Interviewer: What is the target?

Designer: An AMP-binding enzyme from Actinomycetes, possibly just one domain of it. The site is an exposed strand edge beside a helix.

Interviewer: Here is the target: MVDPETGLVSILGRLDSQVSVGGLKVDLTEVEYTVGTLRGVEAAVVVFDGAITAYLQLGERRDVARIEAELAQRLASYKRPRSVRILDQLPRTTTGKLVRDVTVLRKAAP

And the starting 83-residue minibinder: QKFNLELTEGGLVFIYFGNGFIIRARKEDGKVTVVIVPEKDIGKDPENYVRKTMTKEEYEKFIKEIEKNYDELDYESAKKMLQ

Predicted structure:
Amino acid sequence: MVDPETGLVSILGRLDSQVSVGGLKVDLTEVEYTVGTLRGVEAAVVVFDGAITAYLQLGERRDVARIEAELAQRLASYKRPRSVRILDQLPRTTTGKLVRDVTVLRKAAP
Amino acid sequence: QKFNLELTEGGLVFIYFGNGFIIRARKEDGKVTVVIVPEKDIGKDPENYVRKTMTKEEYEKFIKEIEKNYDELDYESAKKMLQ
């Protein structure tokens, strides 16, 4: 689905953003957008790694309890990341784009 | 390892369960502190949350048991597993 005013297609950046959780379709880009718009989240990447997993870069104010509560409120349980990892810095390519490779993300959050 | 069990110093992960609670784990000074809290209680009286500080090895064992029971686990059972 393309929003002609915003160029939304250009921000999706992946071909297979939909996954199945308990027989229900979940759009990882939708989840990533929701997580990334929470106050205090500087950047977010959401991937499927056996389960929906979110990696968050937070700003100086790290109100983790509020983020926990807001994700539970905004996402139906089947869309919600099973686990959320908090990092100081998300890995980026040499051109500054967020990396969505699971192997790279796991290494950055040992 | 579905949850990526390893934590760096200062690292933090939280896990949502379908029965309305979370587990949060944070590594500080080489040890892992695990907190278990019902979603309804997030942000309320954090000093009263169920918590345990453990070694890396104890944490890995704990989280593997949690993973095995993920779909059926409830708050009371998670508390018992932490003890």

How do they meet?

Designer: The binder's first strand pairs with target Arg82, Val84 and Ile86, while its side chains reach the helix around target Glu68. Every structure and outcome here comes from computation, not measurement.

Interviewer: I'm tempted to drop N4L. Would I miss a better binder?

Designer: No, predicted binding declines. Binder Asn4 hydrogen-bonds through its backbone to target Arg85, and the variant has no reliable placement. Leucine has the same backbone, so that contact doesn't explain the loss.

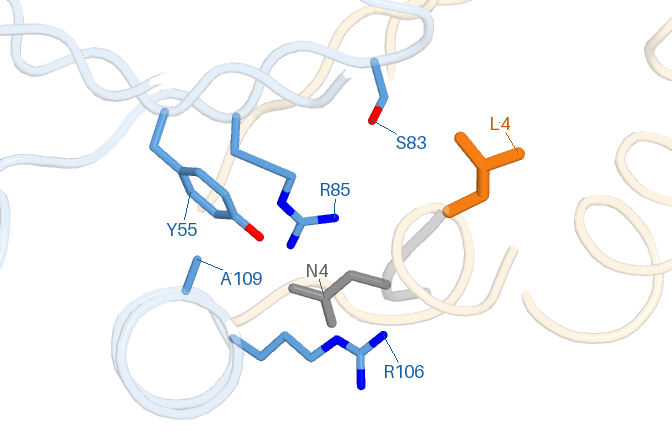
N4L overlaid on the earlier pose near target Tyr55, Ser83 and Arg85, with the old side chain gray, the new orange and target residues blue. Each close-up shows one of several predicted models, with close polar atoms joined by dashes; the text goes by what most predictions agree on, which may be fewer bonds.

Interviewer: Would L12A/I42F/Y70F strengthen binding?

Designer: No, it is predicted to weaken, and the pose becomes uncertain. Binder Leu12 rests against target Val64 and Ile86, Ile42 against the helix, and Tyr70 against target Arg82. Alanine may leave a gap, or phenylalanine may crowd the helix.

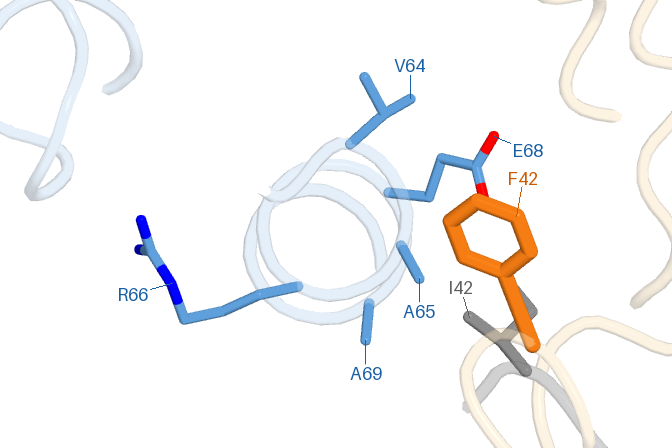
I42F overlaid on the earlier pose, near target Ala65, Glu68 and Ala69.

Interviewer: Does N4H/R24N/Y70F make a better or worse binder?

Designer: Worse, as modelled, with no dependable pose. The second-strand edit gives up binder Arg24's salt bridge to target Glu68, but either loop edit could also be responsible.

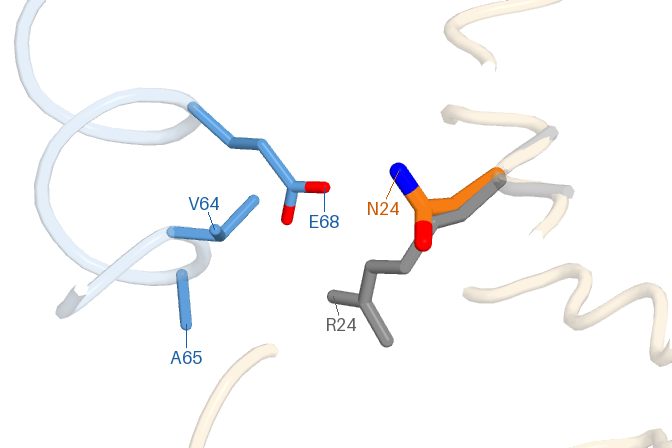
R24N overlaid on the earlier pose, near target Glu68.

Interviewer: Would I miss anything by dropping E6K/L7E/E39Q?

Designer: No, expected binding falls and the docking is unclear. Neutral glutamine cannot keep binder Glu39's salt bridge to target Arg80, and Lys6 brings positive charge near target Arg85. Either could hurt, as could charging Leu7, which grazes target Pro110.

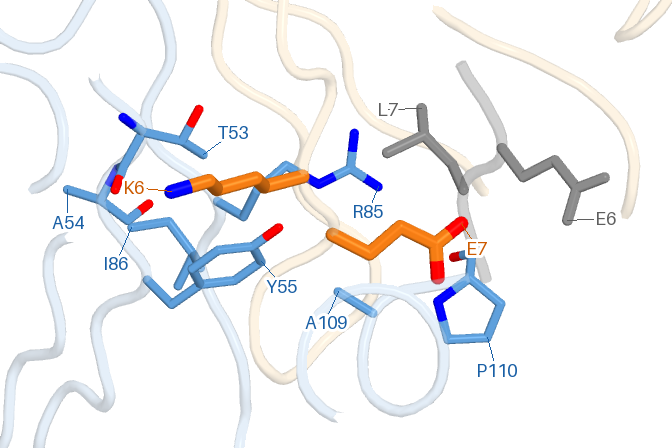
E6K/L7E overlaid on the earlier pose, near target Arg85 and Pro110.

Interviewer: Would binding get stronger with L12D/Y16A/Y70F?

Designer: No, the prediction is weaker, without a settled pose. Aspartate puts charge beside nonpolar target Val64 and Ile86, and alanine removes the binder ring lying against target Glu68, Leu71 and Arg80. Both are plausible costs.

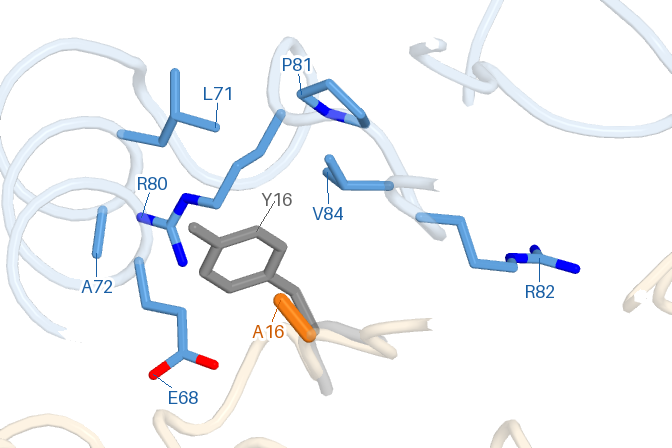
Y16A overlaid on the earlier pose, near target Glu68, Leu71 and Arg80.

Interviewer: Is E6A better or worse?

Designer: Predicted worse, with no trustworthy placement. Binder Glu6 bonds to target Arg85 through its backbone, which alanine retains. Its negative charge may suit that neighborhood, but the contacts don't show it.

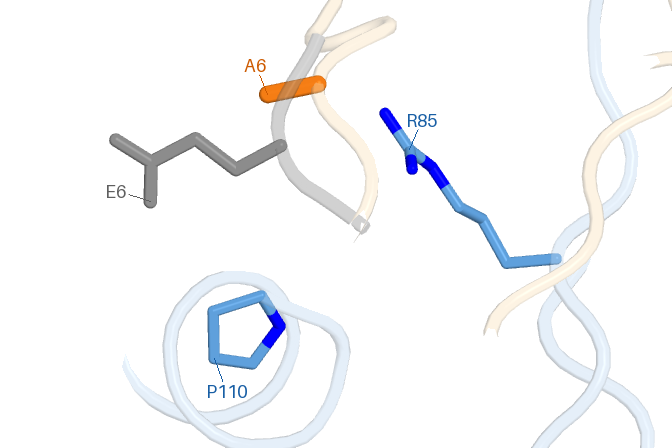
E6A near target Arg85 and Pro110.

Interviewer: Can I drop K2Q/Y16F/R24E?

Designer: Yes, computed binding declines and the pose is unresolved. Binder Lys2 only brushes target Arg82. Phe16 lacks the hydroxyl that bonds to target Glu68's backbone, and Glu24 turns attraction to that glutamate into likely repulsion. I suspect the charge reversal, though it isn't isolated.

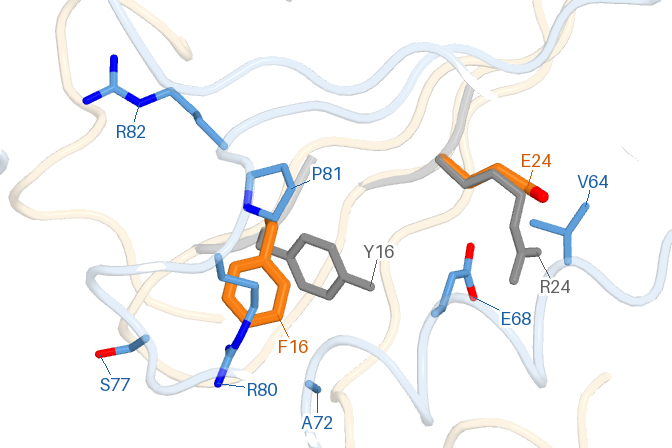
Y16F/R24E overlaid on the earlier pose, near target Glu68, Arg80 and Arg82.

Interviewer: Would L7E/I15F/I42V tighten binding?

Designer: No, it is expected to weaken, with no clear pose, so the start remains the best design so far. Binder Ile15 lies against target Arg82, where a ring might fit poorly, and valine at 42 may fall short of the helix. I can't separate these from L7E.

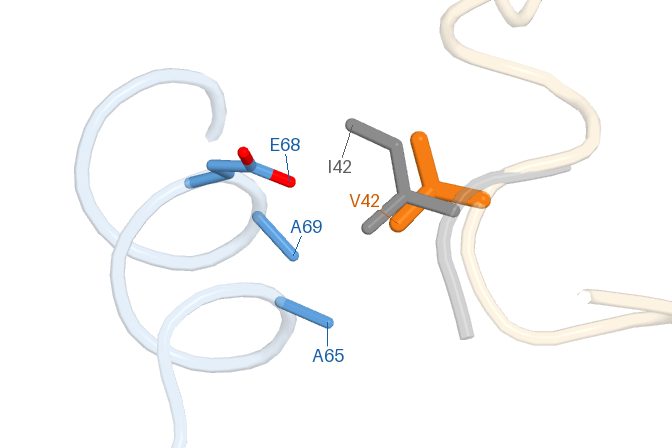
I42V overlaid on the earlier pose, near target Ala65, Glu68 and Ala69.

Interviewer: How do you assess F3L/L12H/Y16F?

Designer: Far better in prediction, and it becomes the best design so far. Binder Leu3 stays against target Arg82 and adds a backbone hydrogen bond to Ser83. His12 preserves the strand pairing and the contacts with target Val64 and Ile86. Phe16 loses the hydroxyl bond but reaches target Ala72.

Elsewhere, binder Asn4 gains hydrogen bonds to target Tyr55 and Arg85, and binder Phe14 meets target Leu71. The strand may seat more snugly, but no single edit earns the credit.

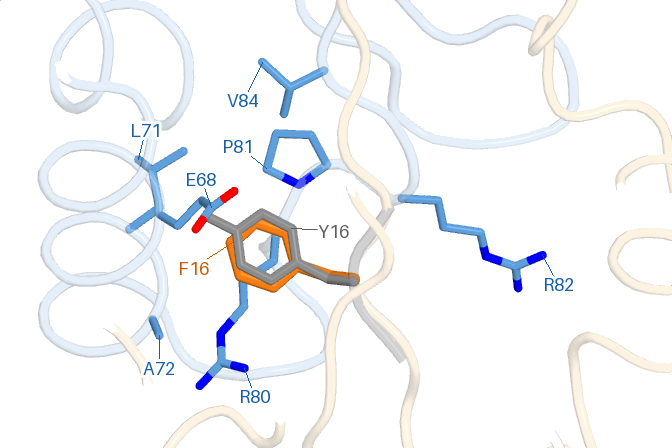
Y16F among target Glu68, Leu71, Ala72 and Arg80.

Interviewer: Would skipping E9Q/G10A cost me a better binder?

Designer: No, predicted binding drops sharply. Both binder positions lose their faint touch on target Pro110, the pose shifts, and hydrogen bonds from binder Leu3 and Asn4 disappear. Glycine may permit a backbone shape that alanine resists, although the lost charge could matter too.

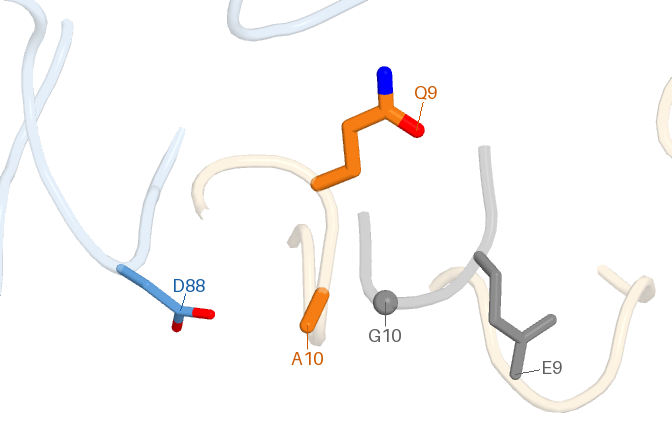
E9Q/G10A near target Asp88.

Interviewer: If the binder carried I42L, would it bind more strongly?

Designer: Yes, by prediction, and we carry it forward. Binder Leu42 keeps target Glu68 and Ala69 but leaves Ala65. Binder Ile15 gains contact with target Ser83, while Leu3's bond to Ser83 and an Asn4 bond to Arg85 go. Leucine branches farther from the backbone and may fit the helix better; the contacts alone don't explain the gain.

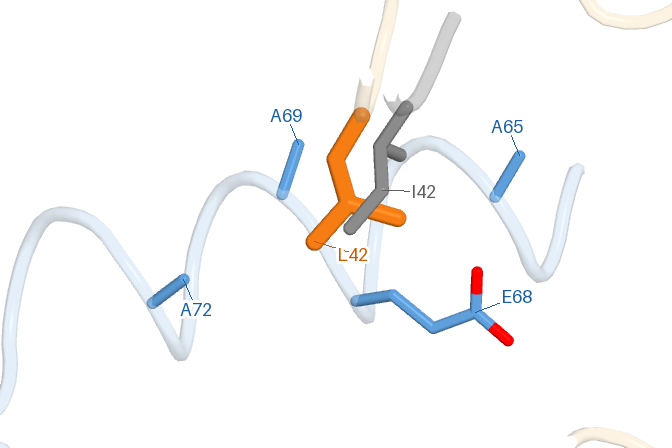
I42L beside target Ala65, Glu68 and Ala69.

Interviewer: Is G11L/V13E/Y49I better or worse?

Designer: Far worse, as computed, and no convincing pose emerges. Binder Gly11, near target Pro110, gains bulk, and Val13, against target Arg85, becomes a poorer strand former. Either might disturb the pairing. Binder Tyr49 has no lasting target contact but could matter to the fold.

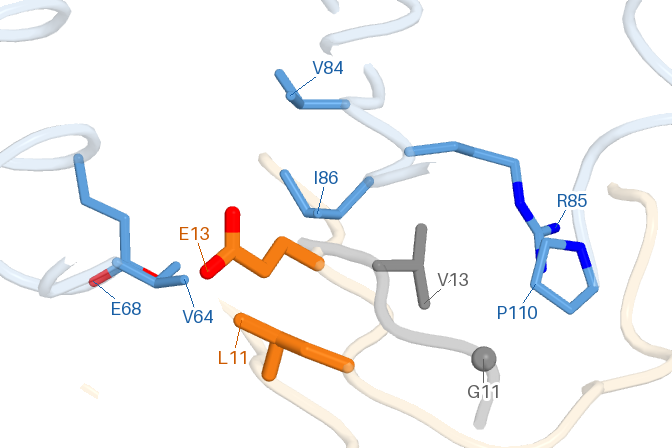
G11L/V13E overlaid on the earlier pose, near target Arg85 and Pro110.

Interviewer: Should I keep L3K/F14L?

Designer: No, modelled binding is much weaker. Binder Lys3 loses contact with target Arg82, perhaps through like-charge repulsion. Leu14 keeps the backbone pairing with target Val84 but no longer reaches Ile67 or Leu71, suggesting that this hydrophobic patch suits the larger ring.

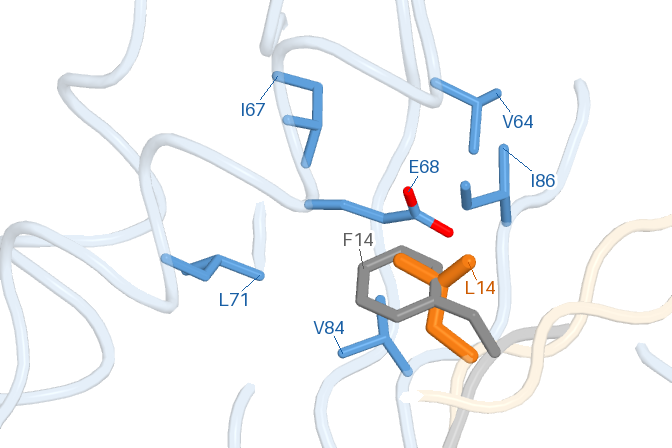
F14L among target Val64, Ile67, Leu71 and Val84.

Interviewer: Would N4D/Y70F strengthen binding?

Designer: No, it is predicted to weaken greatly. Yet binder Asp4 gains salt bridges to target Arg85 and Arg106, and Phe70 still meets target Arg82. Binder Ile15 trades target Ser83 for Arg82. These contacts don't explain the drop, so new salt bridges are no guarantee of improvement.

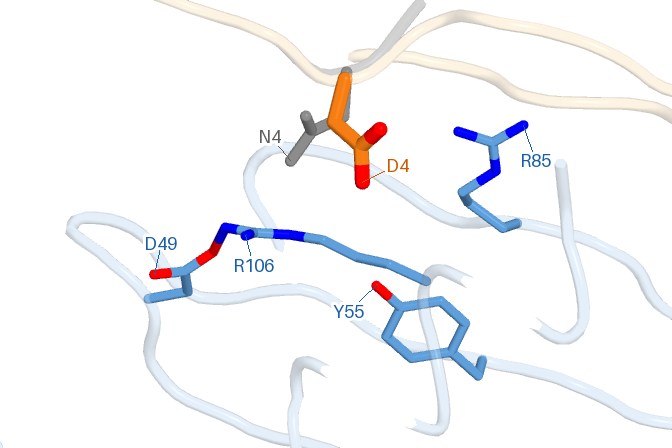
N4D near target Tyr55, Arg85 and Arg106.

Interviewer: Which way does I15V/R24N go?

Designer: Better, in prediction, making it the best design so far. Binder Val15, a good strand former, touches target Arg82 as well as Ser83. Asn24 replaces the salt bridge to target Glu68 with a hydrogen bond, and binder Gln1 loses its bond to Arg82. R24N also appeared in a losing trial, so its companions or background evidently matter.

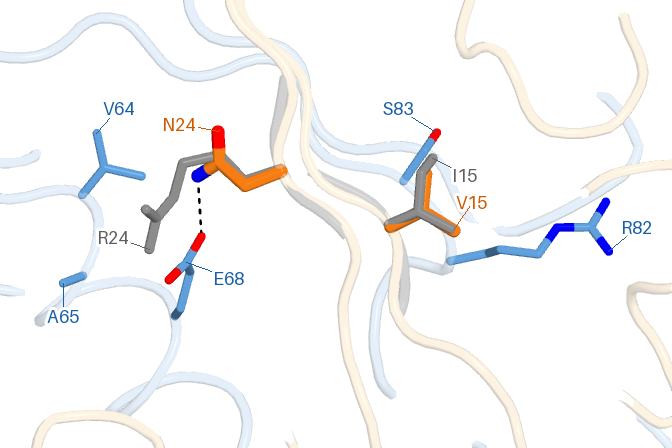
I15V/R24N near target Glu68, Arg82 and Ser83.

Interviewer: Would dropping L5E/G10P/L42Y be a loss?

Designer: No, expected binding is far poorer, and the binder sits differently. Its positions 5 and 10 lose their light contacts with target Arg85 and Pro110, and Tyr42 meets Ala65 instead of Glu68 and Ala69. Proline may distort the strand's start, or tyrosine may be too bulky.

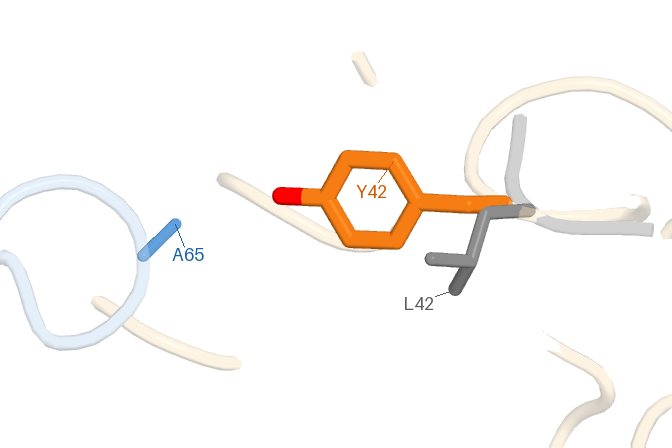
L42Y near target Ala65, with the old binder overlaid on the new pose.

Interviewer: Would I22V/V35T/E72S make binding stronger?

Designer: Yes, it is predicted to, and those edits stay. Binder Val22 only skims target Glu68, where isoleucine lay against it. Binder positions 35 and 72 have no persistent target contact before or after, so the contacts leave this gain unexplained.

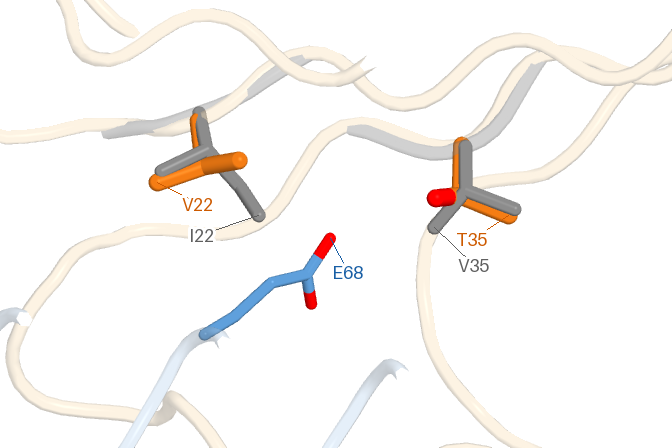
I22V/V35T, with target Glu68.

Interviewer: Which design is best overall?

Designer: That one, carrying F3L/L12H/I15V/Y16F/I22V/R24N/V35T/I42L/E72S. Its predicted binding is far better than the start's, and its modelled interface is confident.

Its sequence is: QKLNLELTEGGHVFVFFGNGFVINARKEDGKVTVTIVPEKDLGKDPENYVRKTMTKEEYEKFIKEIEKNYDSLDYESAKKMLQ

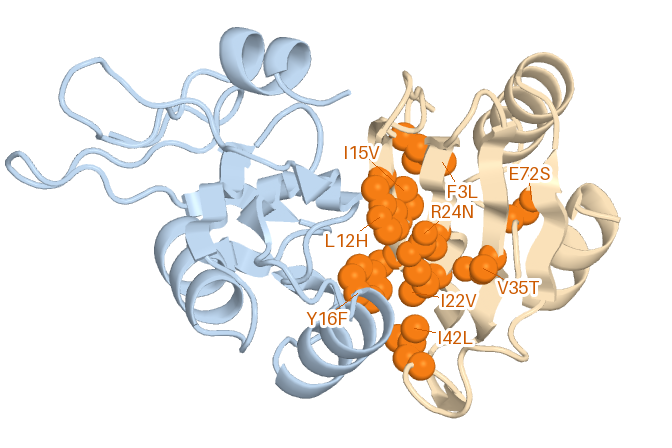
The final complex, with the target pale blue, the binder pale orange and side chains that differ from the start as orange spheres.

Interviewer: What does this target want from a binder?

Designer: The predictions favor a strand whose positions 12, 14 and 16 pair with target Ile86, Val84 and Arg82. Histidine suits 12, phenylalanines at 14 and 16 cover the patch around target Leu71, and valines suit 13 and 15. Around that strand, they favor binder Leu3 and Tyr70 against target Arg82, Asn4 and Glu6 by Arg85, Asn24 bonding to Glu68, Glu39 opposite Arg80, and Leu42 on the helix.

They argue against N4L and E6A, each tested alone. Evidence from combined edits is less certain, but suggests avoiding replacements for binder Gly10 and Gly11, smaller side chains at 14 or 16, rings at 42, and like charges facing target Glu68 or Arg82.